The target was an SseB protein N-terminal domain-containing protein from Pseudonocardiaceae, possibly a single domain of it. The site under study combined valine-rich strands with neighbouring acidic residues and part of a helix.

Target sequence: MAYVPATVVAEDVAFELRRTAEGGLALPAYSTLDDLVRCCGPRQRWVSVRTEGVAECARACGADVVLWDVALPEEAFR

Starting binder, a 119-residue nanobody: QVQLVESGGGLVQAGGSLRLSCAASGSTSNIKSMGWYRQAPGKQRELVAAITSLGVETYADSVKGRFTISRDNAKNTVYLQMNSLKPGDTAVYYCNLRREVGGGTVRYWGQGTQVTVSS

Folding the sequences together gives this model.
């Protein structure tokens, strides 16, 4: 399973995309829930998906790249 | 029209497990998601778990780590594995299906299956 930052609003999944330095959009994904909590903080909302499905999620939401296990600066924590 | 048939509800002791099933039939093209809601007496219906056409799983905070949703696409069937059941999980569980029809989203509901968790 992959753990992906997202908010669920009225049963719709909204992925929390990040801007890259090049100005594109990234879909963050985490190999374990512990990694997500360490990298994004304990209040980060998330959804799960089979790891092989992450690329399809990125395409579906318009992300240019998937970034695995990337830590947010602490001021970006929820 | 879509018909949803739930099964697997019942009475179980706290700490026990149940597995719910929901089979969809009828006009099942363009499914957006399938999932489970629950409603206890005097409370509003709440989302328990859902799985999208992309296989994205969502869970209510109160069931994360205890409940697992899965889907058999060939049978248009969704399952809810409920482990470590608590008395607070007592409710009628409703299957829900969302599909795209004519540029809009349509929701379908099952008749519900009772889950009762005794202490």
């Amino acid at each position: 399973m992959a753990y992906v930052p997202a908010t669920v609003v009225a049963e719709d999944v909204a992925f929390e995309l990040r801007r890259t330095a090049e100005g594109g959009l990234a879909l963050p994904a985490y190999s374990t829930l512990d990694d997500l909590v360490r990298c994004c903080g304990p209040r980060q909302r998330w959804v799960s998906v089979r790891t092989e499905g992450v690329a399809e999620c990125a395409r579906a939401c318009g992300a240019d790249v998937v970034l695995w296990d990337v830590a947010l600066p602490e001021e970006a924590f929820r | 029209q879509v018909q949803l048939v739930e099964s697997g509800g019942g009475l179980v002791q706290a700490g026990g497990s149940l597995r719910l099933s929901c089979a969809a039939s009828g006009s099942t093209s363009n499914i957006k998601s399938m999932g489970w809601y629950r409603q206890a007496p005097g409370k509003q219906r709440e989302l328990v778990a859902a799985i999208t056409s992309l296989g994205v799983e969502t869970y209510a905070d109160s069931v994360k780590g205890r409940f697992t949703i899965s889907r058999d696409n060939a049978k248009n069937t969704v399952y809810l594995q409920m482990n470590s059941l608590k008395p607070g999980d007592t409710a009628v569980y409703y299957c829900n299906l969302r599909r795209e029809v004519g540029g809009g989203t349509v929701r379908y509901w099952g008749q519900g299956t009772q889950v009762t968790v005794s202490s």

All structures and binding outcomes here came from computation, and none from experiment. Numbering runs sequentially along each chain and follows no antibody scheme. Each mutant was made from the incumbent, the best design up to that point, and compared with it. Mutations always refer to the binder.

The first mutant was K32→Y/E57→W/N96→W. In CDR1, K32 had formed a salt bridge with target D12. In CDR2, E57 had a backbone-to-backbone hydrogen bond with target S48, and in CDR3, N96 only grazed target E11. The variant was predicted to lose much of its affinity, and it could not be placed reliably on the target. Removing a charge pair and adding three large rings offered several possible causes, which this mutant could not separate.

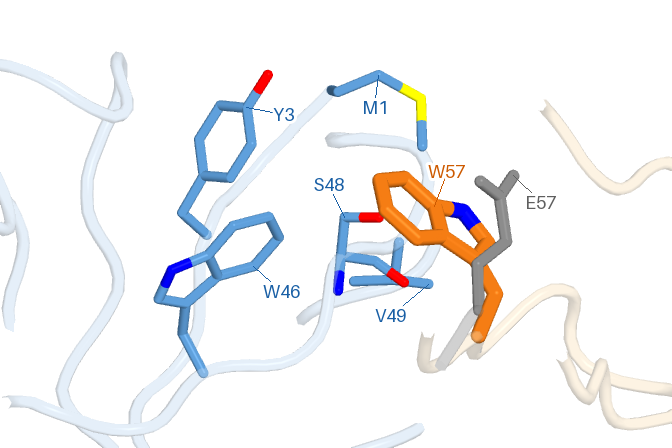
E57→W laid onto the earlier design's pose near target M1, W46, S48 and V49, with the old side chain gray, the new one orange and target residues blue. Only one of the repeated predictions is pictured each time, with dashes for its possible hydrogen bonds; the description keeps to bonds found in a majority of the models.

T58→F changed a CDR2 threonine that rested against target V8 and V47. It was a large predicted gain for binding, and the mutant became the incumbent. The phenylalanine lay against target V8, E11 and V13, probably covering more of this largely nonpolar patch than threonine could.

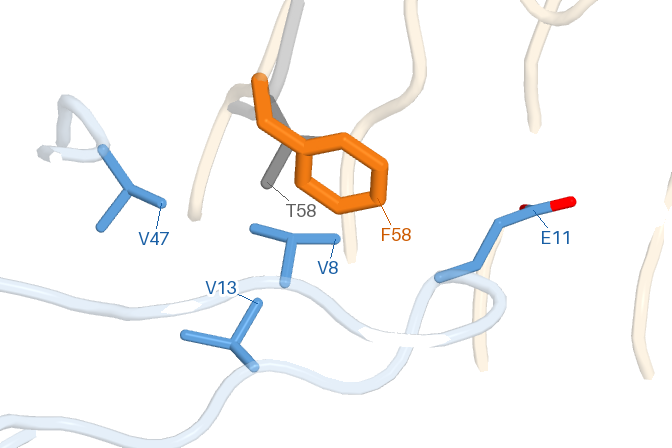
T58→F with target V8, E11, V13 and V47.

E57→W was then tried alone, at the position whose backbone bonded to target S48. Its predicted affinity came out far behind the incumbent's, with no dependable binding geometry. A side-chain change need not break a backbone bond, so the bulky indole may have been hard to accommodate while the two backbones stayed paired.

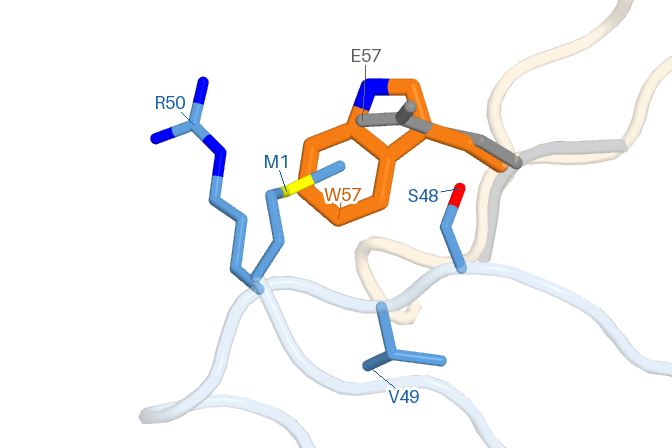
E57→W beside target M1, S48, V49 and R50.

R98→H replaced a CDR3 arginine that made salt bridges with target E11 and D12, leaned on E11 and hydrogen-bonded to its backbone. The computed verdict was strongly detrimental, and the complex was left poorly defined. Histidine is shorter and mostly uncharged at neutral pH, so it probably could not serve both acidic residues.

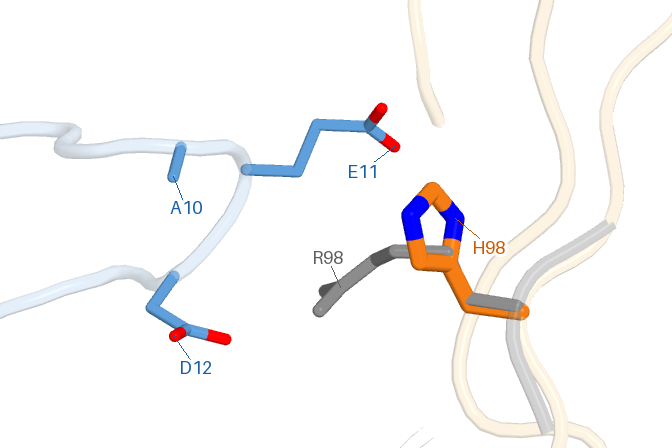
R98→H overlaid on the earlier design's pose, with target A10, E11 and D12.

E57→H put a smaller ring at the position paired with target S48. The prediction showed essentially no change from the incumbent, which stayed in place. H57 kept the backbone bond and touched target M1. Elsewhere, binder L47 met target E11, F58 reached target V47, and binder D61 formed a salt bridge with target R45. Why these additions brought no net benefit was unclear.

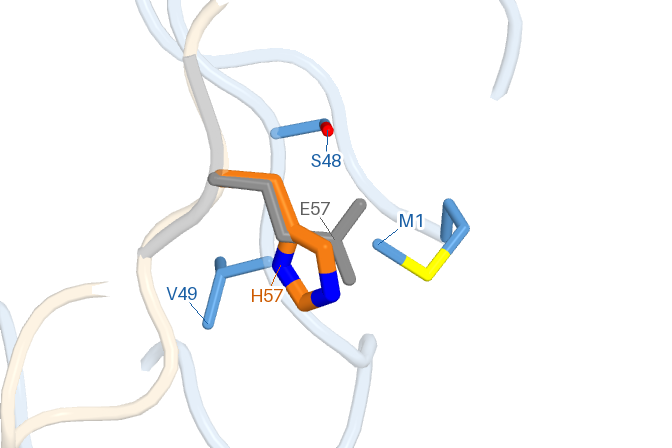
E57→H with target M1, S48 and V49.

K32→R/S33→N/G55→M altered three loop residues. K32 had paired with target D12, its CDR1 neighbour S33 hydrogen-bonded to target E11, and G55 in CDR2 skimmed target S48 and V49. The variant lost a great deal of predicted affinity and had no trustworthy placement. Crowding near the acidic pair or loss of glycine's backbone freedom could have been responsible, but no mutation was isolated.

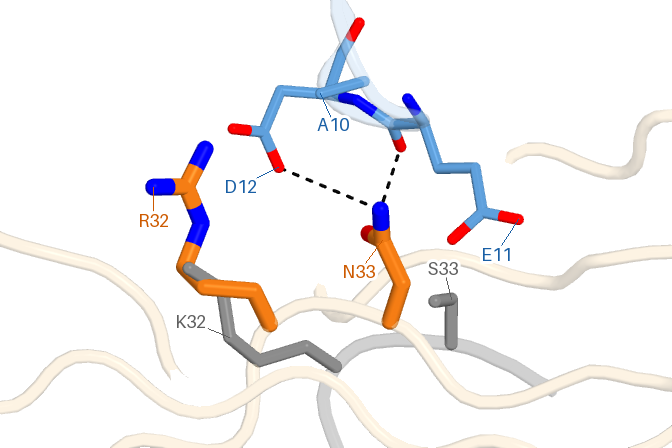
K32→R and S33→N near target A10, E11 and D12.

T52→V swapped a hydroxyl for a methyl at a CDR2 position in faint contact with target V13. This was a predicted loss for binding. The valine only brushed target E11 and V13, although binder E57 gained a hydrogen bond to target S48. The contacts did not explain the decline, but a polar group may be preferable so close to E11.

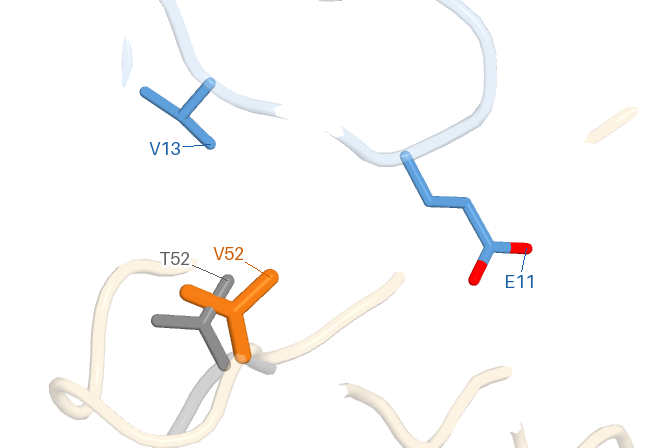
T52→V with target E11 and V13.

L54→K changed the CDR2 leucine that sat against E56 in the target's helix. Its modelled affinity fell far short of the incumbent's, and no reliable complex emerged. Lysine might have been expected to pair with that glutamate, but the result suggested that leucine's branched, nonpolar surface was more useful there than a complementary charge.

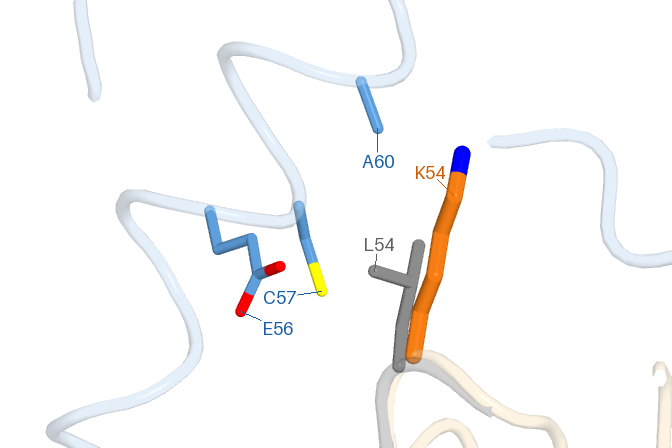
L54→K superimposed on the earlier design's pose, beside target E56, C57 and A60.

Y59→I/N96→L/R98→W combined three hydrophobic replacements. Y59, in CDR2, had lightly touched target S48, N96 had grazed target E11, and R98 had bridged target E11 and D12. The modelling judged the combination severely detrimental and could not settle its position. Losing the arginine was a plausible cause, given R98→H, though the other mutations may have contributed.

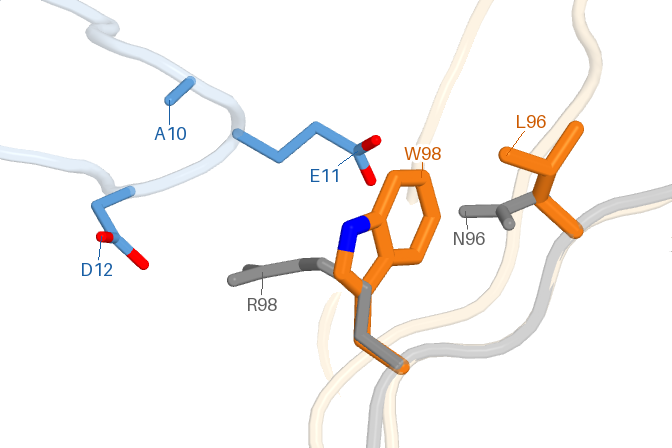
R98→W and N96→L laid onto the earlier design's pose, near target A10, E11 and D12.

T52→K introduced a long, positive side chain where threonine had just reached target V13. The prediction was a steep regression from the incumbent, without a credible bound arrangement. Despite the acidic target residues nearby, the position may have had too little room for lysine.

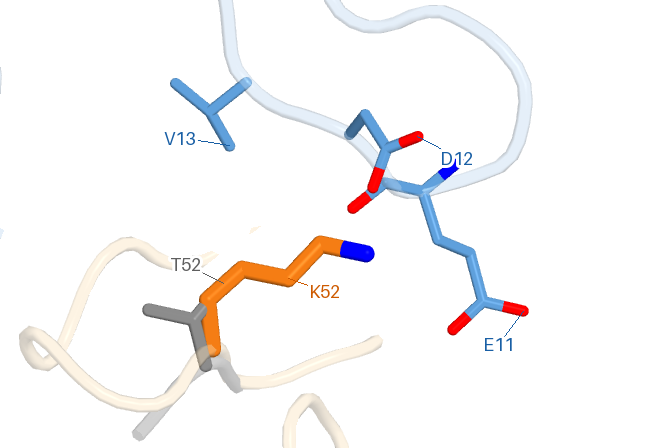
T52→K overlaid on the earlier design's pose, with target E11, D12 and V13.

A50→L/L54→F/R98→M enlarged two CDR2 residues and removed a CDR3 charge. A50 had been marginally in contact with target E11, L54 had rested on target E56, and R98 had engaged target E11 and D12. The variant was predicted to lose affinity heavily, and its placement was uncertain. Methionine has much of arginine's length but cannot form salt bridges, which could account for the loss, as could the added bulk in CDR2.

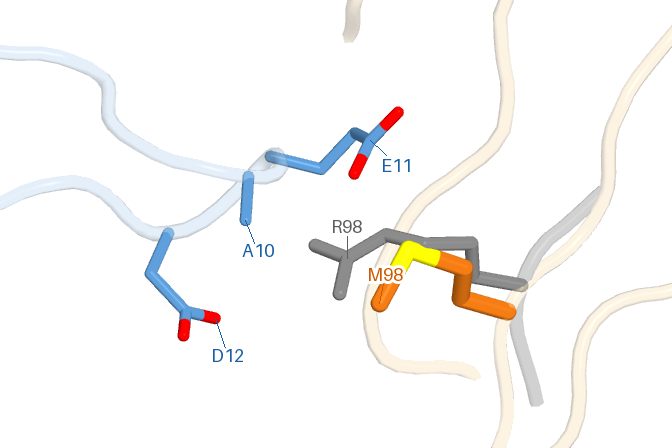
R98→M with target A10, E11 and D12.

Y59→I was next made alone, replacing the tyrosine that skimmed target S48. It was a major computed loss for binding and left no well-defined complex. So slight a contact did not explain this. The tyrosine may instead have supported the binder's own structure around the CDR2 strand.

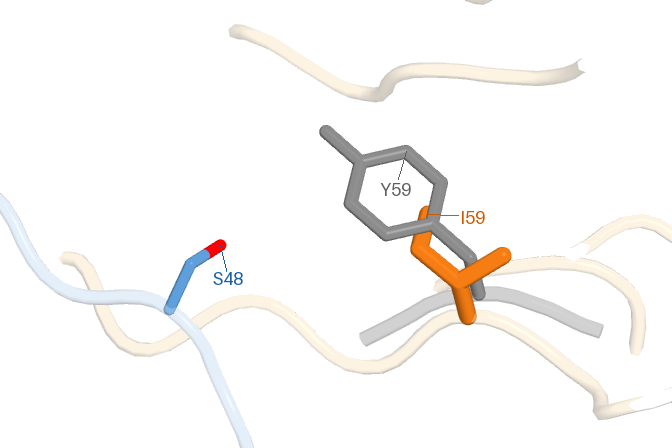
Y59→I next to target S48.

F58→G removed the ring that lay over target V8, E11 and V13. The variant's predicted affinity came out well behind the incumbent's. Glycine scarcely reached target V8 and V47, and binder R98 lost its hydrogen bond to the backbone of target E11. Deleting the side chain probably left the patch uncovered and may also have loosened the strand.

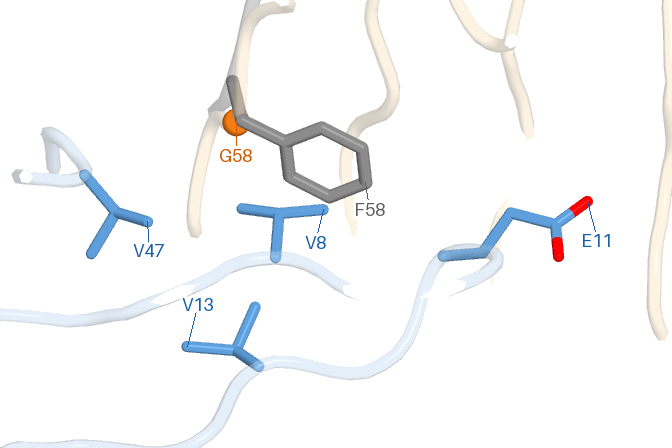
F58→G with target V8, E11, V13 and V47.

V56→Y enlarged a CDR2 valine nestled among target V13, V47 and V49. The computed verdict was highly detrimental, and the binder could not be positioned with any certainty. The valine seemed to fill a snug hydrophobic recess, where a tyrosine would probably push the partners apart.

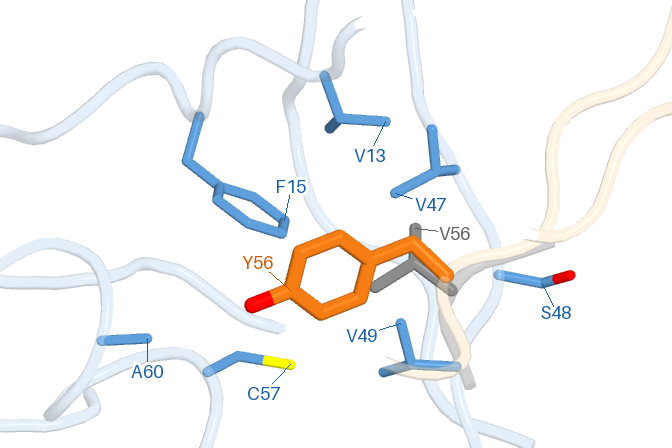
V56→Y among target V13, F15, V47, V49, C57 and A60.

S33→R replaced the CDR1 serine that hydrogen-bonded to target E11. The model gave a sharp regression from the incumbent and no dependable structure for the complex. Binder R98 and R107 were already positioned around that glutamate, so another arginine may have added crowding and repulsion.

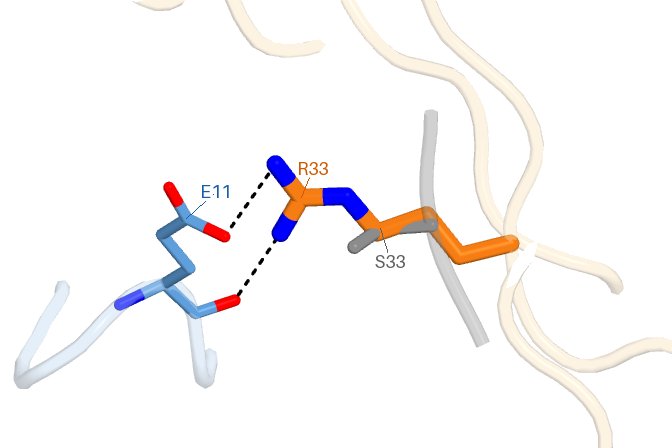
S33→R beside target E11.

E57→M offered a flexible, nonpolar side chain at the position backbone-bonded to target S48. The variant gained predicted affinity and became the incumbent, carrying T58→F with it. M57 kept the bond and settled against target M1, S48 and V49, while binder V56 lost contact with V49. Methionine probably conformed to this surface better than charged glutamate or the rigid rings of histidine and tryptophan.

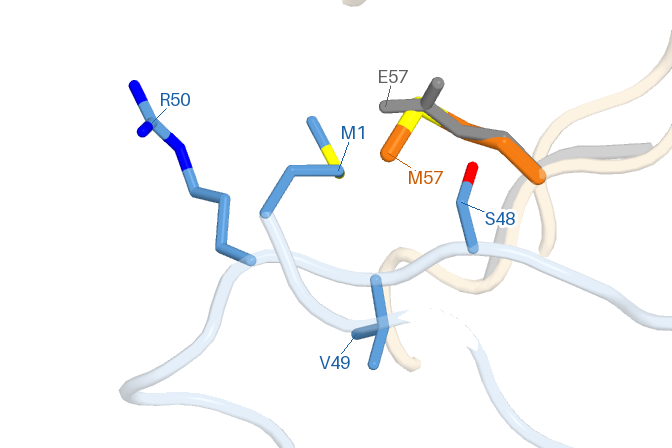
E57→M with target M1, S48, V49 and R50.

A50→N/T52→N/E100→K changed two CDR2 residues that grazed target E11 and V13, respectively, and a CDR3 glutamate with no persistent target contact. Together they were a predicted gain for binding, and all three were carried forward. The asparagines touched the same residues just as lightly, K100 made no steady contact, and binder V56 regained target V49. A subtle shift in CDR2 or a more positive charge facing an acidic site might have helped, but no single mutation could be credited.

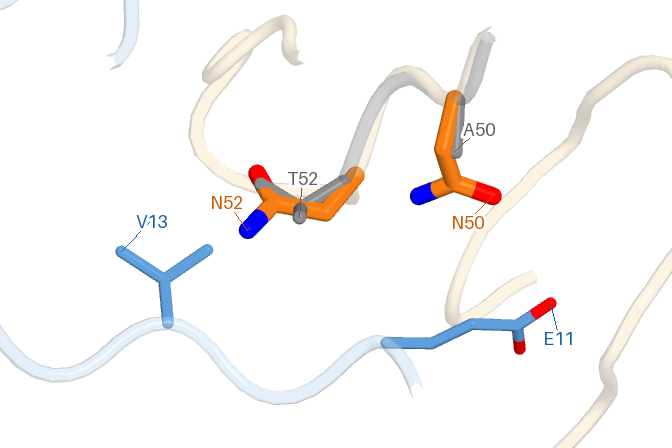
A50→N and T52→N with target E11 and V13.

F58→N replaced the phenylalanine, which by then contacted target V8, E11, V13 and V47. Predicted affinity came out about even, and the incumbent was kept. The asparagine retained only target V8, while binder L47 moved against target E11. That contact, or the mutations acquired since F58→G, may have compensated. The ring was therefore not indispensable in this background, although the contacts did not fully explain why.

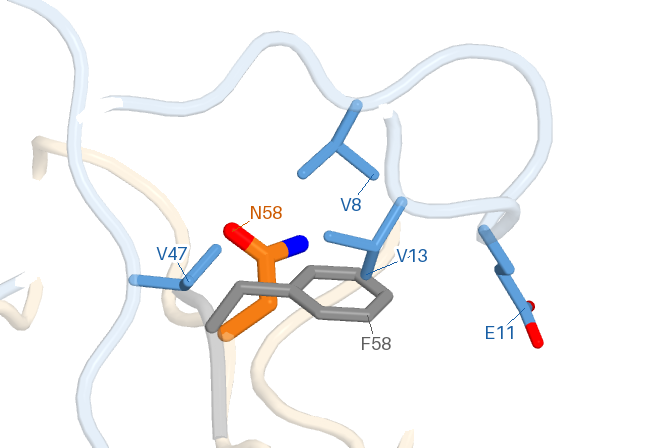
F58→N with target V8, E11, V13 and V47.

S33→Y enlarged the CDR1 serine, which in this incumbent only brushed target E11. The computed verdict was strongly detrimental. The tyrosine pressed against E11 and hydrogen-bonded to its backbone, but binder Y37 and R98 lost their close packing with E11, and R98 lost its salt bridge to target D12. The new ring apparently displaced more valuable interactions than it supplied.

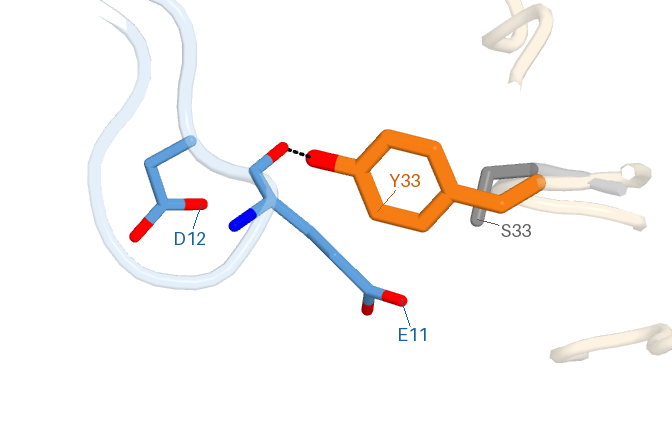
S33→Y with target E11 and D12.

The best design overall was the A50→N/T52→N/E57→M/T58→F/E100→K mutant. It was predicted to bind far better than the starting nanobody, with a confidently modelled interface.

Final binder sequence: QVQLVESGGGLVQAGGSLRLSCAASGSTSNIKSMGWYRQAPGKQRELVANINSLGVMFYADSVKGRFTISRDNAKNTVYLQMNSLKPGDTAVYYCNLRRKVGGGTVRYWGQGTQVTVSS

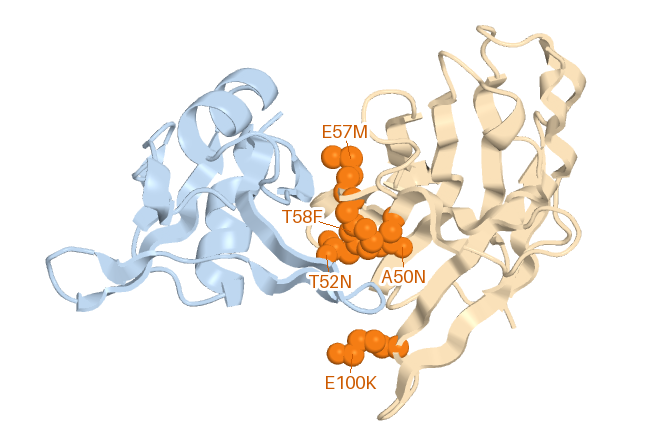
The whole final complex, with the target pale blue, the binder pale orange and side chains that differ from the start shown as orange spheres.

The predictions favored a binder that satisfied both the acidic and the nonpolar parts of this site. Target E11 and D12 called for arginine at binder position 98, and every mutant that replaced it fared much worse. Binder R107 added a salt bridge to target E11, framework Y37 hydrogen-bonded to the same residue, and framework K64 lay against target W46, though these three positions were never varied.

Along CDR2, the models favored leucine at 54 against target E56 and A60, a compact valine at 56 among the target's valines, and flexible methionine at 57 with its backbone paired to target S48. Phenylalanine at 58 gave the largest predicted gain, although asparagine matched it in the final background. Tyrosine at 59 was worth keeping despite its slight contact, and small polar residues appeared to suit 33 and 52.

The predictions argued against large side chains at 33, tyrosine at 56, tryptophan at 57, glycine at 58 and valine at 52. They also argued against adding positive charge merely because a target acid was near, since arginine at 33 and lysine at 52 or 54 each brought a large predicted loss.